# Designing a minibinder against a restriction endonuclease

A lone tryptophan, surrounded by arginines, marks the site studied here on a restriction endonuclease from Pseudomonadota.

The target sequence is: MPNRTQKHRQAAFHRQHYRCCYCLLPMWEKSPLELGSLELPQAVVRQLQCTAEHLVARKDGGKDIRANIAAACLRCNSGRHKRTRQLSPEQFKKHVQRRINQGRWHNFDATKLAGITSEAH

The starting minibinder, 85 residues long, is: NKERKEIIENKVEKLVELLSKPEPDEDAVEEAFKELQKAGKKDKKLAIKVLEKFLKKAKKENEKGDEDSDDLQDELFFAIFVLSD

Folding the sequences together gives this model.
């Protein structure tokens, strides 16, 4: 029963003002309508689903506690934990931001999402 | 059948070639993605399997910490992620 992880994710989501800890884009938790627009491609919407991000992975001894759980979008969570070389949260954030600046992380114009977090939640 | 399989494999190989360029042509990449996204569920599964082979190769090349291989790994994982929807 992973209710502690869900509670910590929800708390992180609010603490982070509904934005991913890595890409800084707005996320949705219960419905994509939280993003404020239904014109987004389905692939973009799926990427921005809020997930529980273990800063130290469970396989590396990370615990399901508040200090170890942030909110990250599905794209960033999956991308970090599938890598051959595990990056620290800070290293991964830099990597994601570099890829976003290249337009090669979500393959969508993220500037359309930058200003909508306070309206949808 | 074999013809359908070859068509999908060729489309995936074209996508991978485009993504391997230092500065990928964004319009060409998008077009190649659209062709695979139109495919039926069985063809998408085949495309994912082919992409996973390329991802495995990119991971082996990335063991030396090459940043270009790291970026290709991101692209291949993204393609798999999108097609798995």
């Amino acid at each position: 029963m992973p209710n502690r992880t869900q509670k910590h994710r929800q708390a992180a989501f609010h603490r982070q003002h509904y934005r991913c800890c890595y890409c800084l884009l707005p996320m949705w938790e219960k419905s994509p309508l939280e993003l404020g627009s239904l014109e987004l491609p389905q692939a973009v919407v799926r990427q921005l689903q809020c997930t529980a991000e273990h800063l130290v992975a469970r396989k590396d001894g990370g615990k399901d506690i508040r200090a170890n759980i942030a909110a990250a979008c599905l794209r960033c969570n999956s991308g970090r934990h599938k890598r051959t070389r595990q990056l620290s949260p800070e290293q991964f954030k830099k990597h994601v931001q570099r890829r976003i600046n290249q337009g090669r992380w979500h393959n969508f114009d993220a500037t359309k999402l930058a200003g909508i977090t306070s309206e949808a939640h | 059948n074999k013809e359908r399989k070859e068509i999908i494999e060729n489309k995936v190989e074209k996508l991978v070639e485009l993504l391997s360029k230092p500065e990928p042509d964004e319009d060409a990449v998008e077009e190649a993605f659209k062709e695979l996204q139109k495919a039926g569920k069985k063809d998408k599964k085949l495309a994912i399997k082919v992409l996973e082979k390329f991802l495995k190769k990119a991971k082996k090349e990335n063991e030396k910490g090459d940043e270009d291989s790291d970026d290709l790994q991101d692209e291949l994982f993204f393609a798999i992620f999108v097609l798995s929807d």

Every structure and every change in binding described here comes from computation, with nothing measured at the bench.

The tryptophan is the target's W105, and the binder approaches it with helix 4. Along that helix, the acidic E67, D70, D71, D74 and E75 form salt bridges among the target's R83, R98, R99 and R104, with D74 also resting against W105. Further along, binder F77 lies on target S78, G79 and K82, binder F78 on target R75, H106 and N107, and binder F81 on target R46, Q47 and L74. Each round mutates the best design so far.

Round 1. F81Y, in helix 4, is predicted to weaken binding. The phenylalanine sits against target R46, Q47 and L74, whereas the tyrosine variant cannot be placed on the target with confidence. The added hydroxyl may be hard to accommodate, but there is no reliable structure to check.

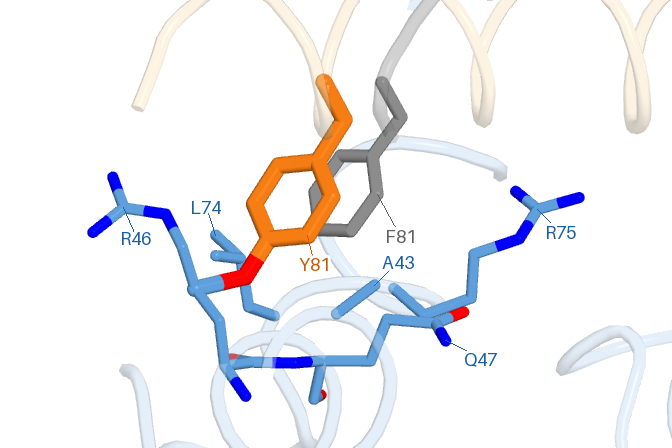
F81Y, with the old side chain in gray, the new one in orange, and target residues including R46, Q47 and L74 in blue. The close-ups each come from a single predicted structure, whose polar contacts are dashed; the discussion ignores those that don't recur across predictions.

Round 2. E67A and D71E, both in helix 4, give a predicted loss. Originally both acids pair with target R98, and D71 also with R99; the variant has no dependable pose. Removing one charge and lengthening the other side chain may disrupt this network, though their effects cannot be separated.

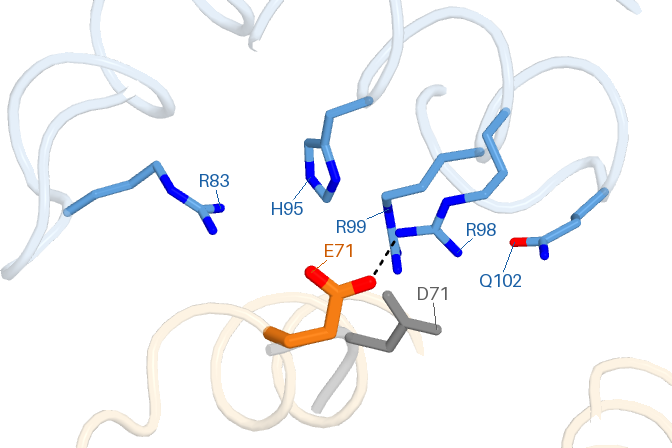
D71E beside target H95, R98 and R99.

Round 3. With Q73K in helix 4, computed binding goes down. The glutamine only grazes target K82, R83 and T84, and the variant's placement is uncertain. A plausible cause is repulsion between the new lysine and this positive loop.

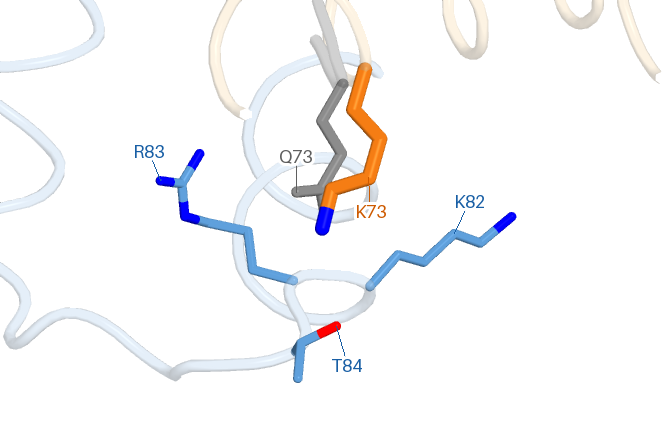
Q73K near target K82, R83 and T84.

Round 4. F33R, in helix 2, is predicted to strengthen binding and is carried forward. The phenylalanine hardly reaches target N107, and the arginine merely brushes G103, R104 and H106. Elsewhere, binder F81 gains packing on target R75 and S78, while binder E75 loses its salt bridge to R104. The arginine's own contacts do not explain the gain.

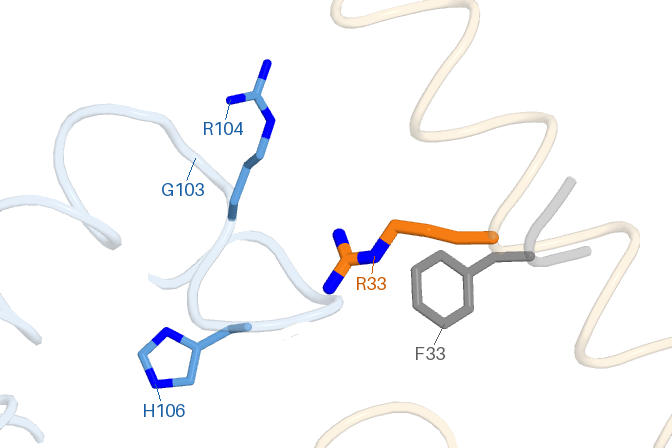
F33R near target G103, R104 and H106, with the old binder laid onto the new pose.

Round 5. F77W, in helix 4, leaves computed binding about the same and is not kept. The tryptophan retains contact with target S78 and K82 but gives up G79, so the larger ring seems to offer no advantage.

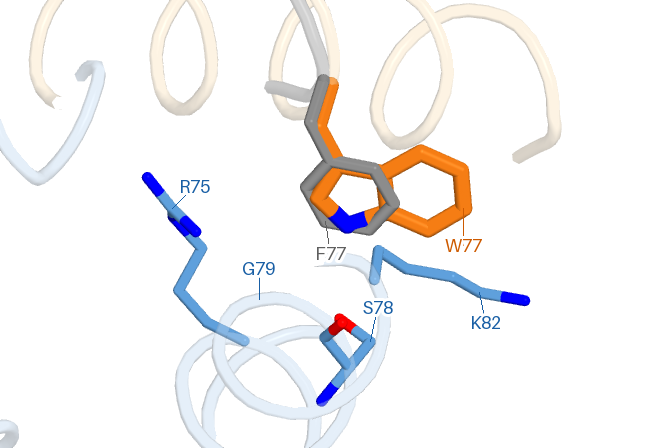
F77W alongside target S78, G79 and K82.

Round 6. D70N, E75L and F77L, all in helix 4, are together predicted to weaken binding. The salt bridges from D70 to target R83 and from E75 to target R99 disappear, and the binder adopts a different pose. N70 now hydrogen-bonds to target N3, and L77 lies on target W28 and K30. Losing two acids may release the helix from its arginine partners, although F77L could also contribute.

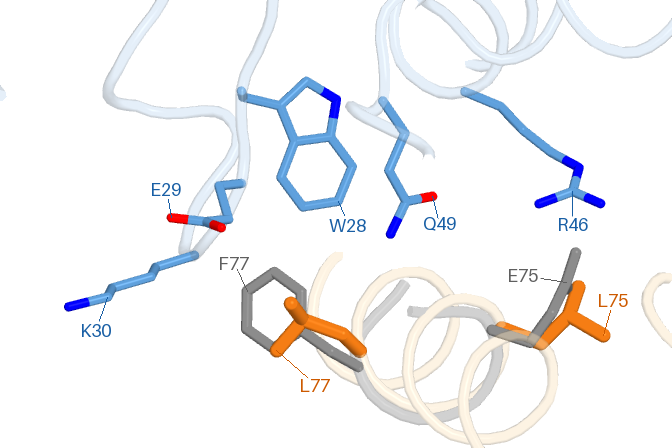
F77L and E75L near target W28, K30 and R46, with the old binder overlaid on the new pose.

Round 7. E26I and R33E, in helix 2, bring a predicted gain and make the new best design so far. I26 packs against target R104, which the glutamate scarcely reached. E33 forms a salt bridge with R104 and a hydrogen bond with target N107, and binder E75 recovers its own bridge to R104. Arginine offers both a hydrocarbon stem and a charged tip, so either mutation could be helping.

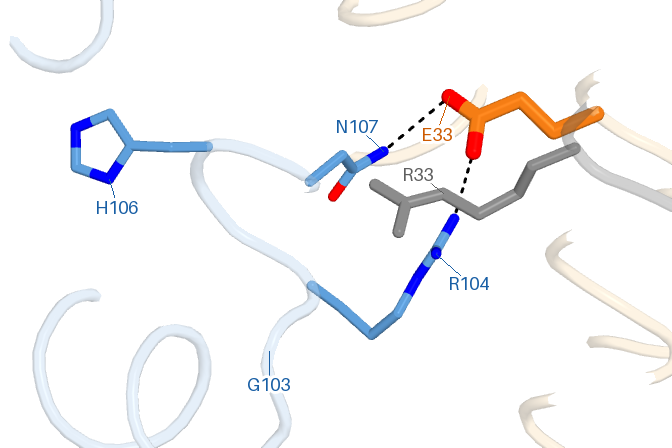
R33E beside target R104, H106 and N107.

Round 8. Computed binding falls with F78Y and F81D in helix 4. Y78 keeps target Q47 and N107 but loses R75 and H106. D81 makes a salt bridge with target R46 in place of the ring's packing on R46, Q47 and L74. The new charge pair apparently cannot make up for the contacts lost.

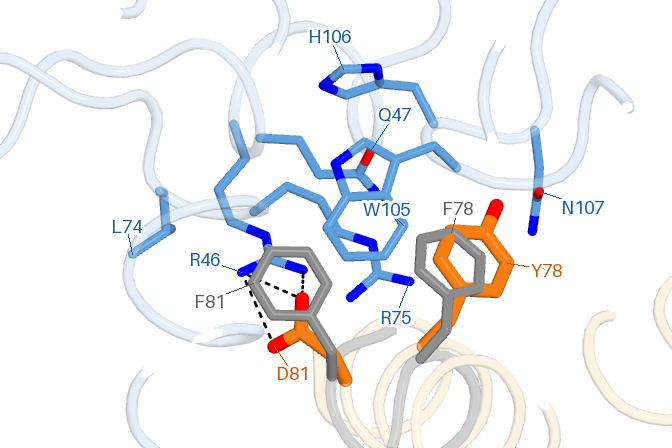
F78Y and F81D among target R46, Q47, R75 and N107.

Round 9. E33R in helix 2, with Q73E and E75D in helix 4, is predicted to strengthen binding, and all three are kept. E73 hydrogen-bonds to the backbone and side chain of target T84, which the glutamine only skimmed. D75 preserves the salt bridges to target R99 and R104. R33 gives up the glutamate's bonds to R104 and N107, suggesting that they are dispensable. The T84 bonds are an attractive explanation, but no mutation is tested alone here.

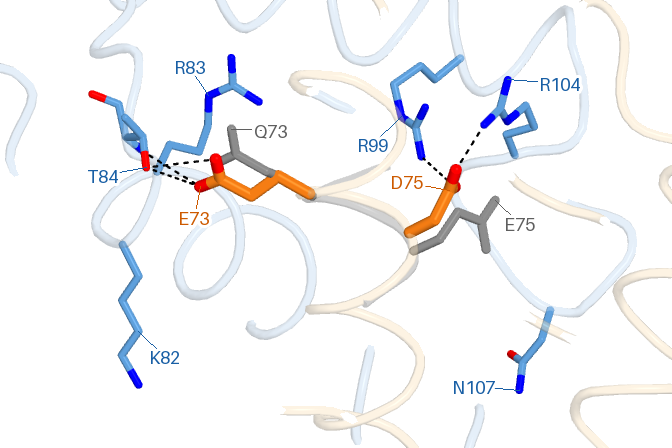
E75D and Q73E with target T84, R99 and R104.

Round 10. E63K, in helix 3, makes little predicted difference and is set aside. The lysine rests on target T84, where the glutamate makes only glancing contact. Tolerance of a charge reversal suggests that this position contributes little.

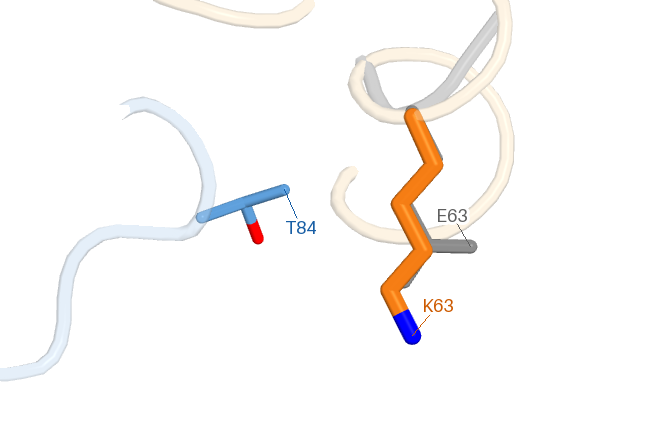
E63K next to target T84.

Round 11. E63D in helix 3 and E73I in helix 4 produce a large predicted loss. Position 63 stays at the fringe of target T84, but I73 has no stable target contact, and binder N62 also loses its packing on T84. An isoleucine side chain cannot form the glutamate's hydrogen bonds. Given the tolerance at position 63 in round 10, E73I is the likelier cause, though it is not isolated.

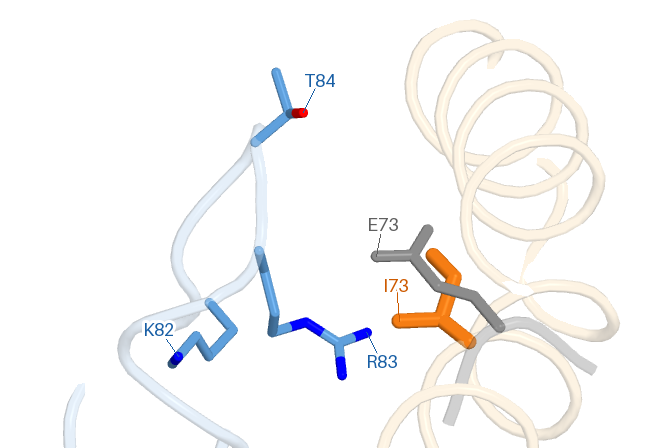
E73I near target K82, R83 and T84.

Round 12. With D70E and F78Y in helix 4, computed binding drops sharply. E70 keeps the salt bridge to target R83 and adds one to R85. Y78 trades packing on target Q47 for a hydrogen bond and makes another to the H106 backbone. These contacts do not account for the loss, which shows that extra polar bonds need not improve a prediction.

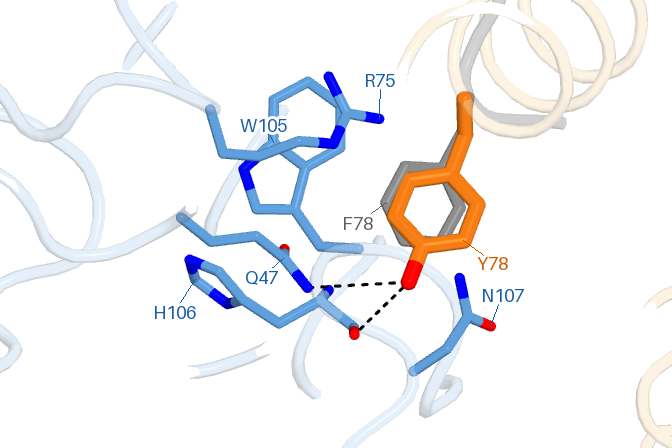
F78Y among target Q47, R75, H106 and N107.

Round 13. F81D, now alone, is predicted to weaken binding greatly. The phenylalanine nestles among target R46, Q47, L74, R75 and S78, whereas the aspartate just brushes Q47. Even with arginines nearby, this spot appears to need a broad nonpolar surface more than a negative charge.

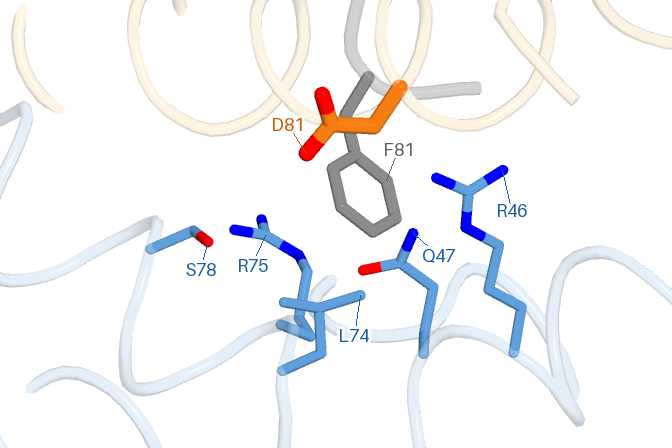
F81D with target R46, Q47, L74, R75 and S78.

Round 14. F77Y leaves predicted binding essentially unchanged, so F77 stays. The tyrosine keeps the packing on target S78 and G79 and adds a hydrogen bond to the S78 backbone. That bond may simply replace one to water.

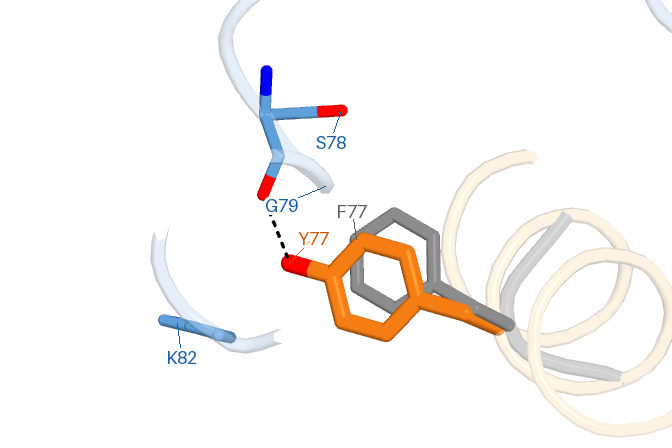
F77Y beside target S78, G79 and K82.

Round 15. Computed binding holds about level with F77I, which is not adopted. Packing shifts from target S78 and G79 to K82 and R83, and binder D70 gains a salt bridge to target R85. An aromatic ring seems optional here.

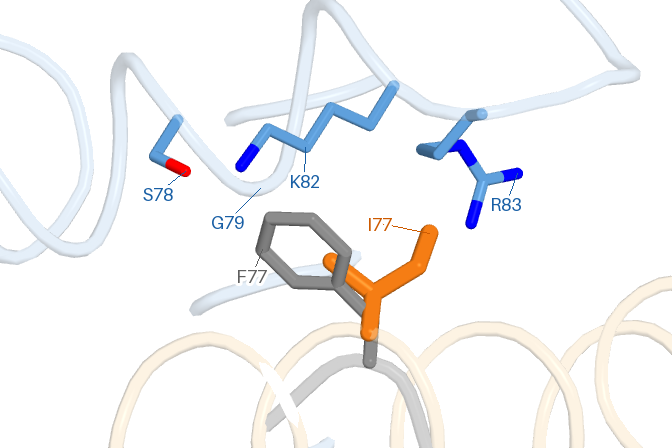
F77I near target S78, G79, K82 and R83.

Round 16. N62I in helix 3, combined with F77I, yields no clear predicted change, and the best design so far stands. I62 adds target R85 to the asparagine's contact with T84, while I77 again lies on target K82 and R83. The extra packing along this loop brings no evident benefit.

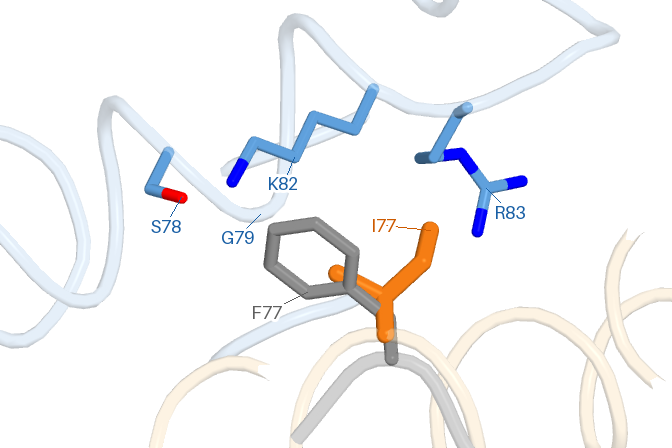
F77I with target S78, G79, K82 and R83.

Round 17. F81K gives a large predicted loss. The ring's broad packing and the backbone hydrogen bond with target R46 vanish, leaving only a faint contact with Q47. Since both charges fare badly here, loss of the nonpolar ring is the likely shared cause.

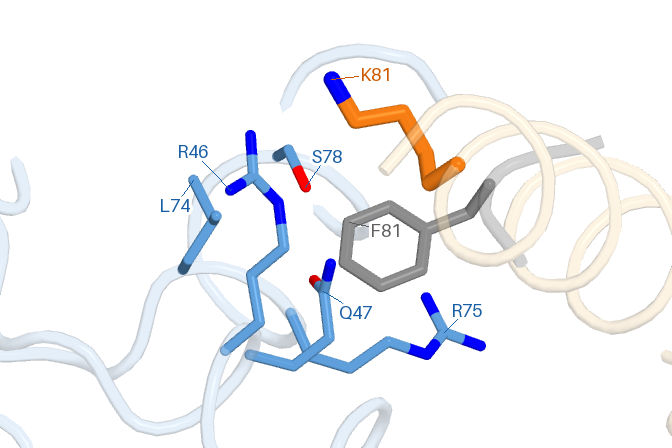
F81K among target R46, Q47, L74, R75 and S78.

The best design overall comes from round 9. It differs from the start by E26I, F33R, Q73E and E75D, and is predicted to bind far better, with a confidently modelled interface.

Its sequence is: NKERKEIIENKVEKLVELLSKPEPDIDAVEEARKELQKAGKKDKKLAIKVLEKFLKKAKKENEKGDEDSDDLEDDLFFAIFVLSD

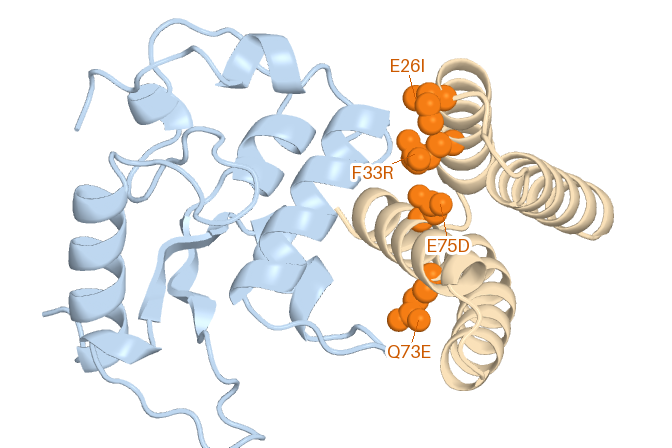
The final complex, with the target pale blue, the binder pale orange and the side chains that differ from the start as orange spheres.

Against this target, the predictions favor a helix that combines acids with nonpolar rings. Aspartates at binder positions 70, 71, 74 and 75 meet the target's R83, R98, R99 and R104, and a glutamate at 73 hydrogen-bonds to target T84. Phenylalanine at 81 is the clearest preference, beating tyrosine, aspartate and lysine. Phenylalanine is also the safer choice at 78, although tyrosine is only tried alongside other mutations. At the edges, the favored design sets binder I26 against target R104 and binder D85 against target R46.

There is more freedom at binder position 77, where phenylalanine, tryptophan, tyrosine and isoleucine perform alike, and at 63, which accepts either charge. The predictions argue against a charge or hydroxyl at 81, against lysine or probably isoleucine at 73, and against combinations that strip acids from helix 4.